# Substitutions in a minibinder against a viral histone-like protein

The target is a viral histone-like protein.

Target sequence: MAKMMTKSATMSHLAQKTGLSKKQISEVFDETLNLACKEAKNGFVLPGFGKLVLANRKARIGRNPQTGEPIKIPAKRVCKFRLAKSLKDTVLGKK

Starting binder sequence: SNEEKLSSEEAYMLGMVMFAIAEAFAEVLVEAGNRKLAIRLLREQREYSRSFIRRFAKDGGEEIVREFSGEYDDLIARYENQ

In silico complex, binder last:
Amino acid sequence: MAKMMTKSATMSHLAQKTGLSKKQISEVFDETLNLACKEAKNGFVLPGFGKLVLANRKARIGRNPQTGEPIKIPAKRVCKFRLAKSLKDTVLGKK
Amino acid sequence: SNEEKLSSEEAYMLGMVMFAIAEAFAEVLVEAGNRKLAIRLLREQREYSRSFIRRFAKDGGEEIVREFSGEYDDLIARYENQ
């Protein structure tokens, strides 16, 4: 049975396949995340994976996990990541 | 040593972005029938998010870590109860 790759194994694999060092791979990931945060307000496409957008989550009724009583959860700004259709289809085995 | 630190607003955005991505992938994994892997992904991303925010947030990092840890934990709990 396959196990989930560790972060180190992932970086080593990418480094080996690209000819880059693990440090260079790590820097690419760090800078991609930084760019995504800066561009999220405009929508940020991570090629092959999906699109990051900002959205407003409407106010709703939730529950206090300690007491169980209803509480109002206010509207707030959230991020959504919309996976590319081709990626979802591959993972889900569709078509 | 001379790494630029993130303002509280920037660190909060980082937390939102990291959670949004983790949530999207976890949701697909659950739909694919691999709930255990989704939960593992969320746990690992929670820890990675904590570490990243603590390292780079100028101020308010622990509050931000607490808030997003709650988001990860809520989602993990939902998937554990399916």
């Amino acid at each position: 049975m396959a196990k989930m790759m560790t972060k180190s194994a992932t970086m080593s694999h990418l480094a080996q396949k690209t000819g880059l060092s693990k440090k260079q791979i790590s820097e690419v990931f760090d800078e991609t995340l930084n760019l995504a945060c800066k561009e999220a307000k405009n929508g940020f496409v991570l090629p092959g994976f999906g699109k990051l957008v900002l959205a407003n989550r409407k106010a709703r009724i939730g529950r206090n996990p300690q007491t169980g009583e209803p509480i109002k959860i206010p509207a707030k700004r959230v991020c959504k990541f919309r996976l590319a259709k081709s990626l979802k289809d591959t993972v889900l085995g569709k078509k | 040593s001379n790494e630029e630190k993130l303002s509280s607003e920037e660190a909060y955005m980082l937390g939102m972005v990291m959670f949004a991505i983790a949530e999207a992938f976890a949701e697909v994994l659950v739909e694919a029938g691999n709930r255990k892997l989704a939960i593992r992904l969320l746990r690992e991303q929670r820890e990675y998010s904590r570490s990243f925010i603590r390292r780079f947030a100028k101020d308010g990092g622990e509050e931000i870590v607490r808030e997003f840890s709650g988001e990860y934990d809520d989602l993990i709990a939902r998937y554990e109860n399916q």

All structures and changes in binding described here are computed predictions, not measurements.

## Step 1: Glu31 to Ile

Once Glu31 to Ile is introduced, the predicted interaction with the target weakens. Both side chains, on binder helix 1, lie against target Leu92, so the added hydrophobicity brings no new partner. Binder Leu37 also loses contact with target Met4. The starting design remains the running best.

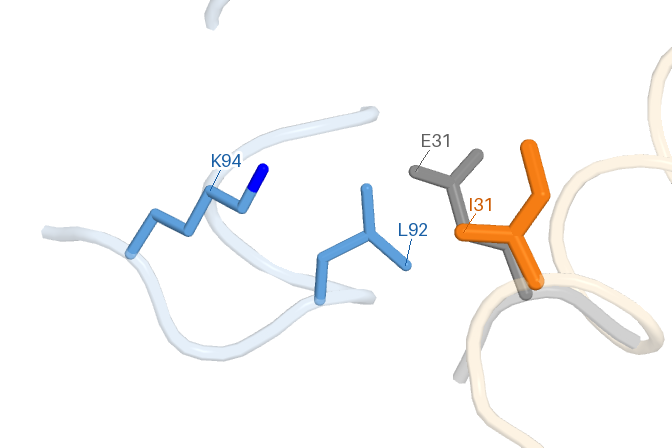
Glu31 to Ile, with the old side chain in gray, the new one in orange, and target Leu92 and Lys94 in blue. The close-ups each come from a single predicted structure, whose polar contacts are dashed; only those that persist from model to model count as bonds in the text.

## Step 2: Val17 to Asp and Glu71 to Asp

Val17 to Asp with Glu71 to Asp is expected to weaken binding greatly. Val17 on helix 1 sits against target Cys37 and Leu52, while Glu71 on helix 3 forms a salt bridge with target Lys76. The variant cannot be placed reliably. Burying a charge at position 17 is a plausible cause, although neither substitution is tested alone.

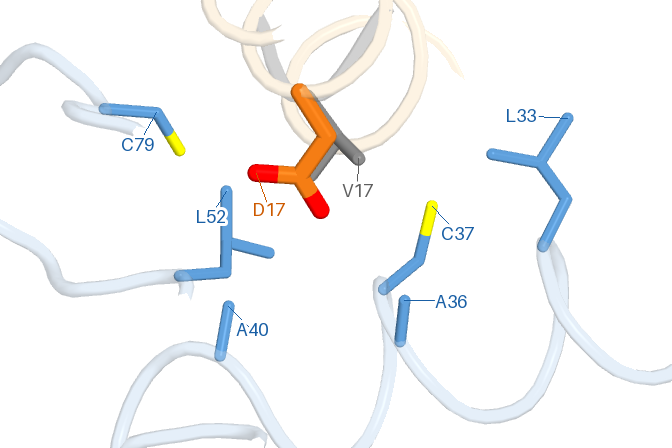
Val17 to Asp, overlaid on the earlier design's pose, with target Leu33, Cys37 and Leu52.

## Step 3: Phe25 to Trp

Consider Phe25 to Trp. Relative to the running best, predicted affinity is lowered. Phenylalanine on helix 1 meets target Leu83 and Leu87, whereas tryptophan keeps only Leu87, suggesting that the larger ring fits less well. Binder Glu31 gains a salt bridge to target Lys88, but binder Leu37 loses target Met4.

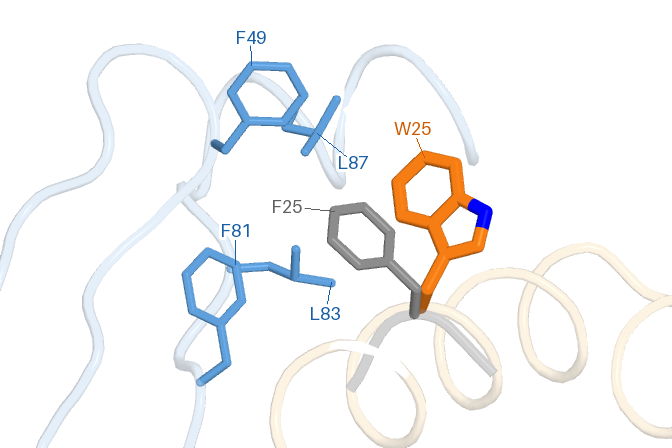
Phe25 to Trp, with target Phe49, Phe81, Leu83 and Leu87.

## Step 4: Glu44 to Val and Glu71 to Trp

With Glu44 to Val and Glu71 to Trp, binding is expected to decrease relative to the running best. On helix 2, the short valine loses Glu44's contact with target Met4. Trp71 gives up the salt bridge to target Lys76 and only grazes that residue and Val78. Either loss could contribute.

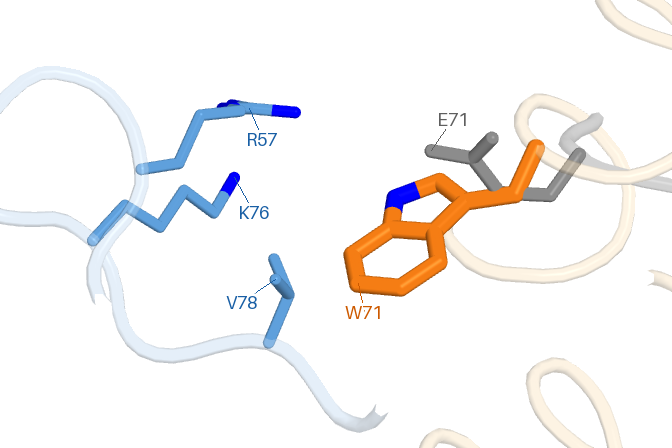
Glu71 to Trp, with target Arg57, Lys76 and Val78.

## Step 5: Ala24 to Ile

Ala24 to Ile is evaluated next, and the result is predicted to be a much looser binder than the running best. Alanine on helix 1 nestles against target Phe81 and Leu83. With isoleucine, no dependable bound arrangement emerges, probably because the branched side chain needs more room than these residues leave.

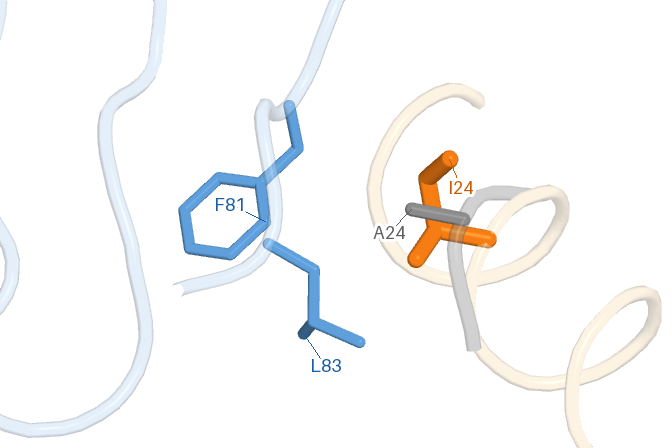
Ala24 to Ile, with target Phe81 and Leu83.

## Step 6: Val17 to Leu and Phe25 to Ile

Once Val17 to Leu and Phe25 to Ile are introduced, the modelled interaction weakens sharply. In the running best, Val17 meets target Cys37 and Leu52, and Phe25 meets target Leu83 and Leu87. The variant's placement is uncertain. Both substitutions preserve hydrophobicity, so shape appears to matter at one or both positions.

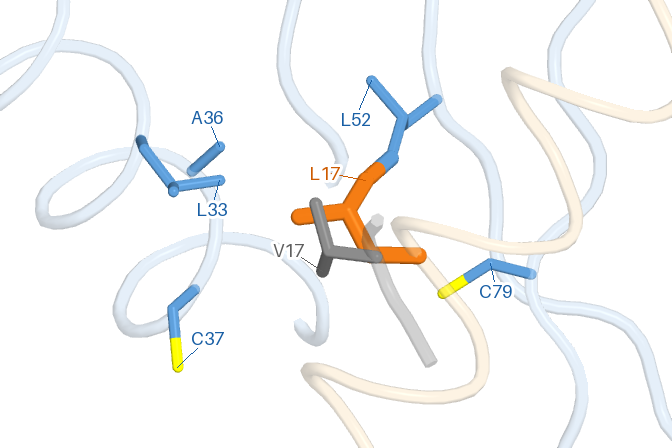
Val17 to Leu, with target Leu33, Cys37 and Leu52.

## Step 7: Phe56 to Arg

Phe56 to Arg is expected to improve binding. The phenylalanine on helix 2 has no consistent partner on the target, and arginine only brushes target Asn34. So light a contact hardly explains the gain, though a flexible, charged side chain may suit this peripheral site better than an aromatic ring. Arg56 is carried forward in the new running best.

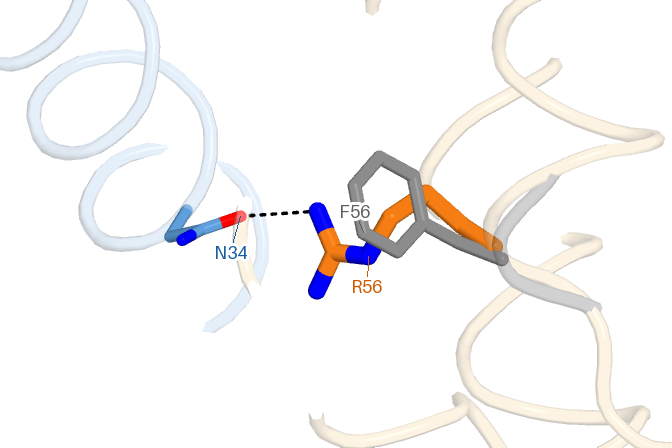
Phe56 to Arg, with target Asn34.

## Step 8: Ala24 to Gly

Consider Ala24 to Gly. Computed affinity falls below that of the running best. Without its methyl group, position 24 scarcely reaches target Phe81 and Leu83. Binder Phe25 picks up target Phe81, while binder Met16 loses target Cys79. Glycine probably underfills the site and may also destabilize the helix.

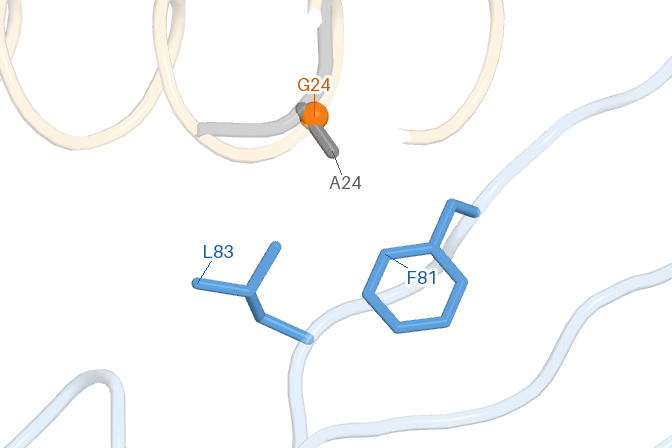
Ala24 to Gly, with target Phe81 and Leu83.

## Step 9: Ala20 to Ile and Leu41 to Val

With Ala20 to Ile and Leu41 to Val, binding is expected to decrease greatly. Ala20 on helix 1 lies against target strand residues Cys79 and Lys80, and Leu41 on helix 2 against target Met4. The variant yields no reliable complex. Crowding at position 20 is plausible, but shorter reach at 41 may also matter.

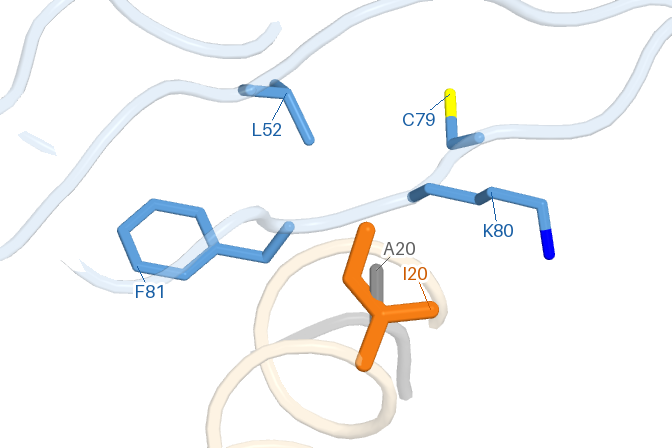
Ala20 to Ile, with target Leu52, Cys79, Lys80 and Phe81.

## Step 10: Ala24 to Ser and Glu44 to Ala

Ala24 to Ser is evaluated with Glu44 to Ala, and the predicted result is a looser binder. Serine keeps alanine's contacts with target Phe81 and Leu83 and adds a hydrogen bond to the Phe81 backbone. Ala44 retains little of the contact with target Met4. That loss, or the cost of burying a hydroxyl, may outweigh the new bond.

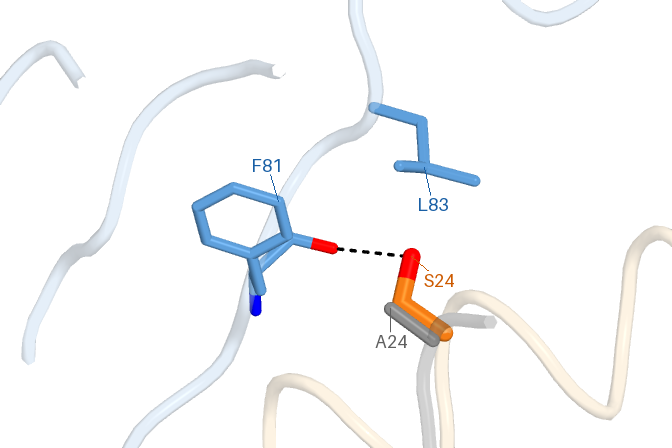
Ala24 to Ser, with target Phe81 and Leu83.

## Step 11: Tyr48 to Trp and Arg56 to Trp

Once Tyr48 to Trp and Arg56 to Trp are introduced, the predicted interaction weakens severely. On helix 2, Trp48 rests against target Lys7, which tyrosine only skims, while Trp56 loses arginine's light contact with target Asn34. Restoring an aromatic ring at 56 may undo the earlier gain, but the contacts do not explain so large a drop, and Trp48 may share responsibility.

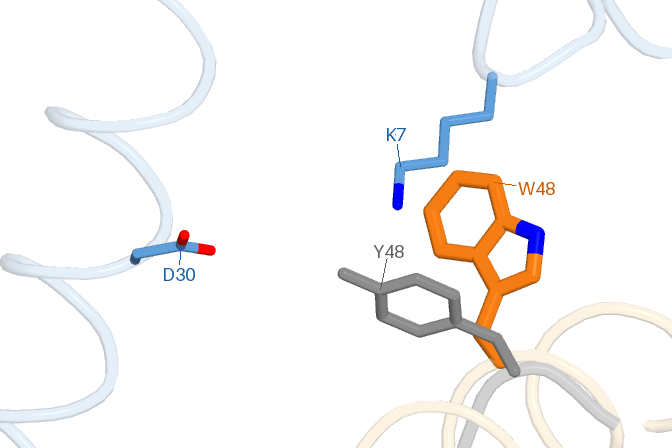
Tyr48 to Trp, with target Lys7 and Asp30.

## Step 12: Val17 to Tyr and Met18 to Leu

Val17 to Tyr with Met18 to Leu is expected to weaken binding greatly. Tyrosine keeps target Cys37 and Leu52, adds Ala36, Ala40 and Cys79, and hydrogen bonds to the Ala36 backbone. However, binder position 18 loses target Leu33, binder Met13 loses target Cys37 and Leu54, and binder Met16 loses target Cys79. The large ring may win its contacts by displacing its helix 1 neighbours, though its effect cannot be separated from that of Leu18.

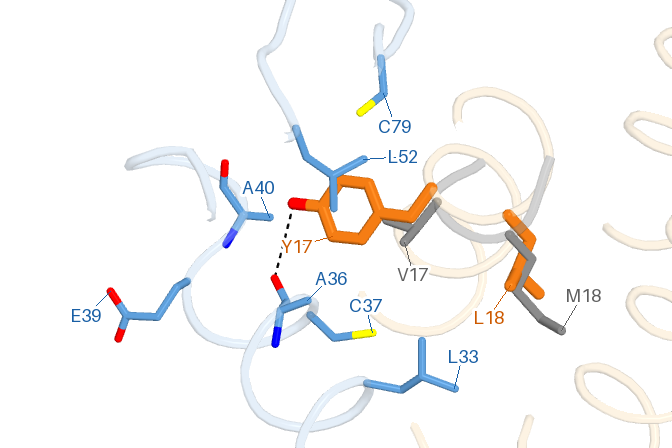
Val17 to Tyr and Met18 to Leu, with target Leu33, Ala36, Cys37, Leu52 and Cys79.

## Step 13: Glu44 to Trp

Consider Glu44 to Trp. Relative to the running best, modelled affinity is lowered. Glutamate lies along target Met4, whereas tryptophan finds no lasting partner. Valine and alanine also lose most or all of this contact, which suggests that it needs a long, flexible side chain.

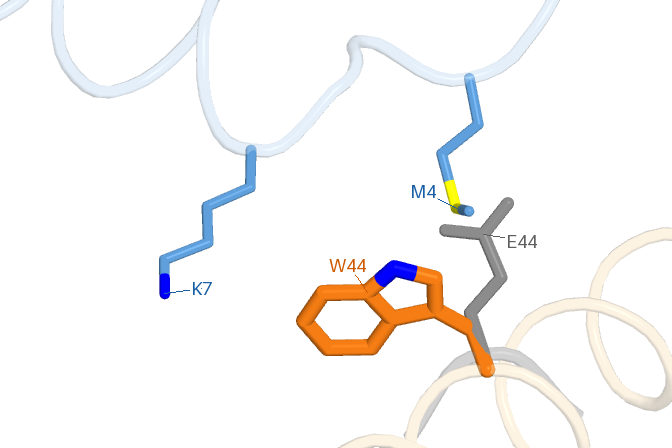
Glu44 to Trp, with target Met4 and Lys7.

## Step 14: Asn34 to Val and Glu71 to Gln

With Asn34 to Val and Glu71 to Gln in the binder, binding is expected to decrease. Loop position 34 does not engage the target in either form. In the running best, Glu71 forms salt bridges with target Arg57 and Lys76, but neutral glutamine only grazes Lys76. Binder Met16 also loses target Val78 and Cys79. The missing charge is a likely cause, though an effect on the loop remains possible.

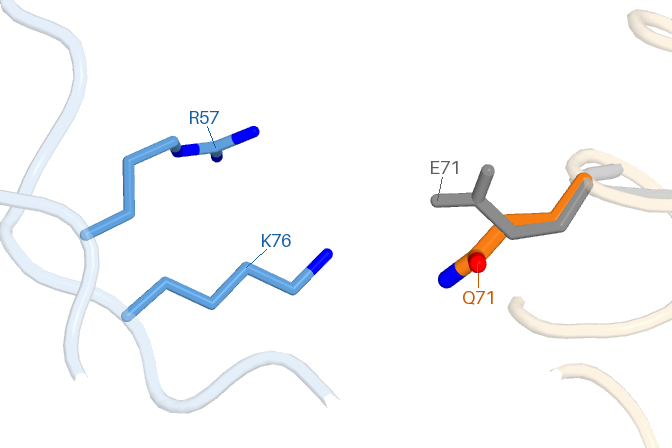
Glu71 to Gln, with target Arg57 and Lys76.

## Step 15: Arg56 to Lys

Arg56 to Lys is evaluated, and the variant is predicted to bind about as tightly as the running best. The faint contact with target Asn34 disappears, and binder Arg40 gains a hydrogen bond to the backbone of target Ala2. A flexible, positive side chain at 56 thus seems more important than that faint contact. The running best keeps arginine.

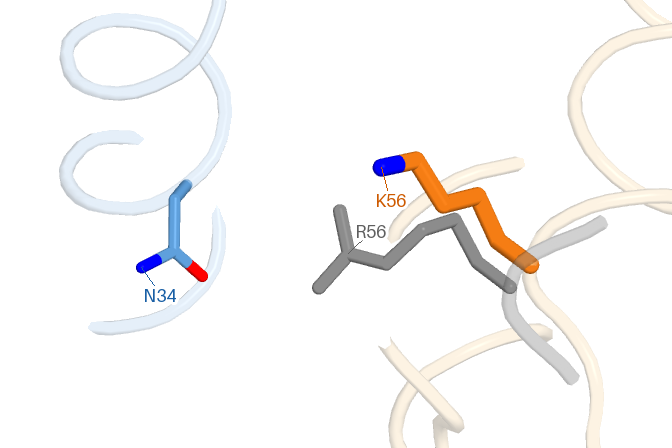
Arg56 to Lys, with target Asn34.

## Step 16: Leu37 to Lys

Once Leu37 to Lys is introduced, the computed interaction weakens sharply. Leucine on helix 2 makes only glancing contact with target Met4. Lysine loses it, and binder Glu44 also parts from Met4. These changes seem small for the effect, so leucine may also help hold the binder's helices in place.

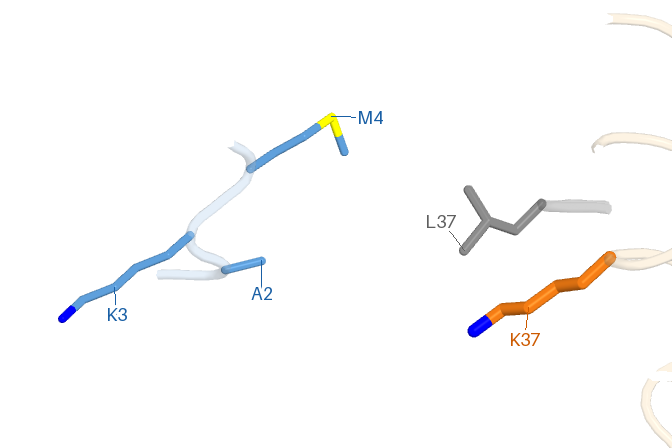
Leu37 to Lys, with target Ala2, Lys3 and Met4.

## Step 17: Arg40 to Glu

Arg40 to Glu is expected to leave binding roughly as it is. Both side chains rest against target Met4 from helix 2, suggesting that this contact relies on their methylene groups more than their charge. Arg40 stays in the running best.

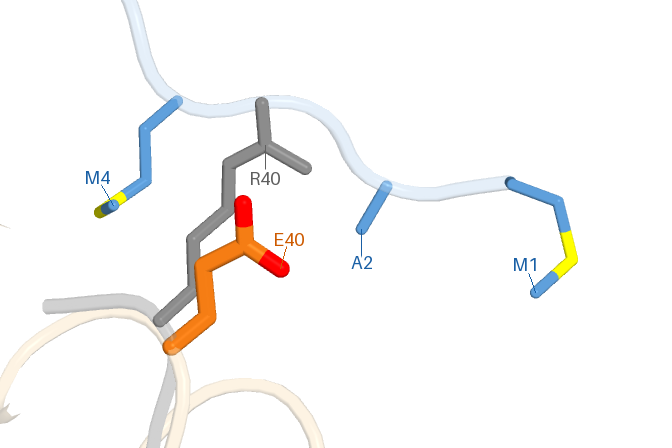
Arg40 to Glu, with target Met1, Ala2 and Met4.

## Step 18: Val28 to Leu and Glu44 to Arg

Consider Val28 to Leu with Glu44 to Arg. Relative to the running best, predicted affinity is raised. On helix 1, Leu28 meets target Leu83, Lys88, Val91 and Leu92, as valine does, perhaps filling the space more fully. Arg44 keeps target Met4 and adds a hydrogen bond to the backbone of target Met5, while binder Arg40 gains one to the backbone of target Ala2. Neither substitution can be credited alone, and both are carried forward.

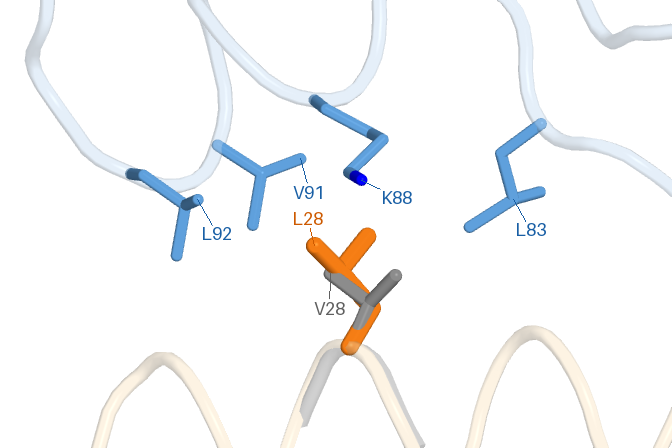
Val28 to Leu, with target Leu83, Lys88, Val91 and Leu92.

## Step 19: Met16 to Val

With Met16 to Val, binding is expected to decrease relative to the running best. Methionine on helix 1 spans target Val78 and Cys79, whereas valine reaches only Cys79 and is probably too short to cover this strand. Binder Leu41 also loses target Met4. Met16 is retained.

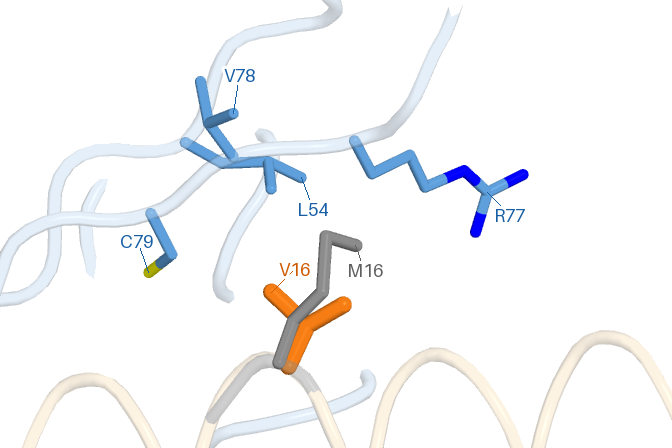
Met16 to Val, with target Leu54, Arg77, Val78 and Cys79.

## The final design

The best design overall carries Val28 to Leu, Glu44 to Arg and Phe56 to Arg. It is predicted to bind far better than the starting design, and its interface is modelled with confidence.

Final binder sequence: SNEEKLSSEEAYMLGMVMFAIAEAFAELLVEAGNRKLAIRLLRRQREYSRSFIRRRAKDGGEEIVREFSGEYDDLIARYENQ

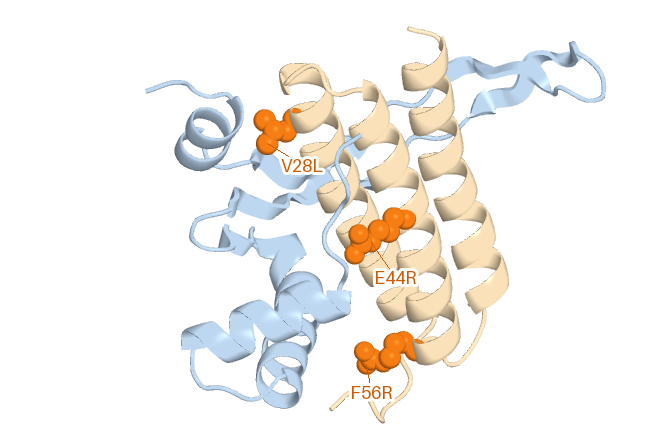
The final complex, with the target in pale blue, the binder in pale orange, and side chains that differ from the start as orange spheres.

## What this target wants from a binder

The predictions favor a closely fitted hydrophobic face on binder helix 1. Its Met13, Leu14, Met16 and Val17 cover target Leu33, Cys37, Leu52, Leu54, Val78 and Cys79. Farther along, binder Ala20, Ile21, Ala24, Phe25 and Leu28 follow the target surface from Cys79 to Leu92. Alanine is preferred at 24 over both glycine and isoleucine, phenylalanine at 25 over tryptophan, methionine at 16 over valine, and glutamate at 31 over isoleucine. Val17 and Ala20 appear worth keeping, although that evidence comes from paired substitutions.

Around this face, the predictions favor leucine at binder position 37, a long, flexible residue such as arginine at 44 beside the target's N-terminal loop, and arginine or lysine at 56. Position 40 accepts either arginine or glutamate. On helix 3, binder Glu67 pairs with target Lys76, and Glu71 with both Lys76 and Arg57.

The predictions argue against adding bulk at binder positions 17, 20 and 24, placing charge at 17 or 37, putting aromatic rings at 44 or 56, and removing the negative charge at 71.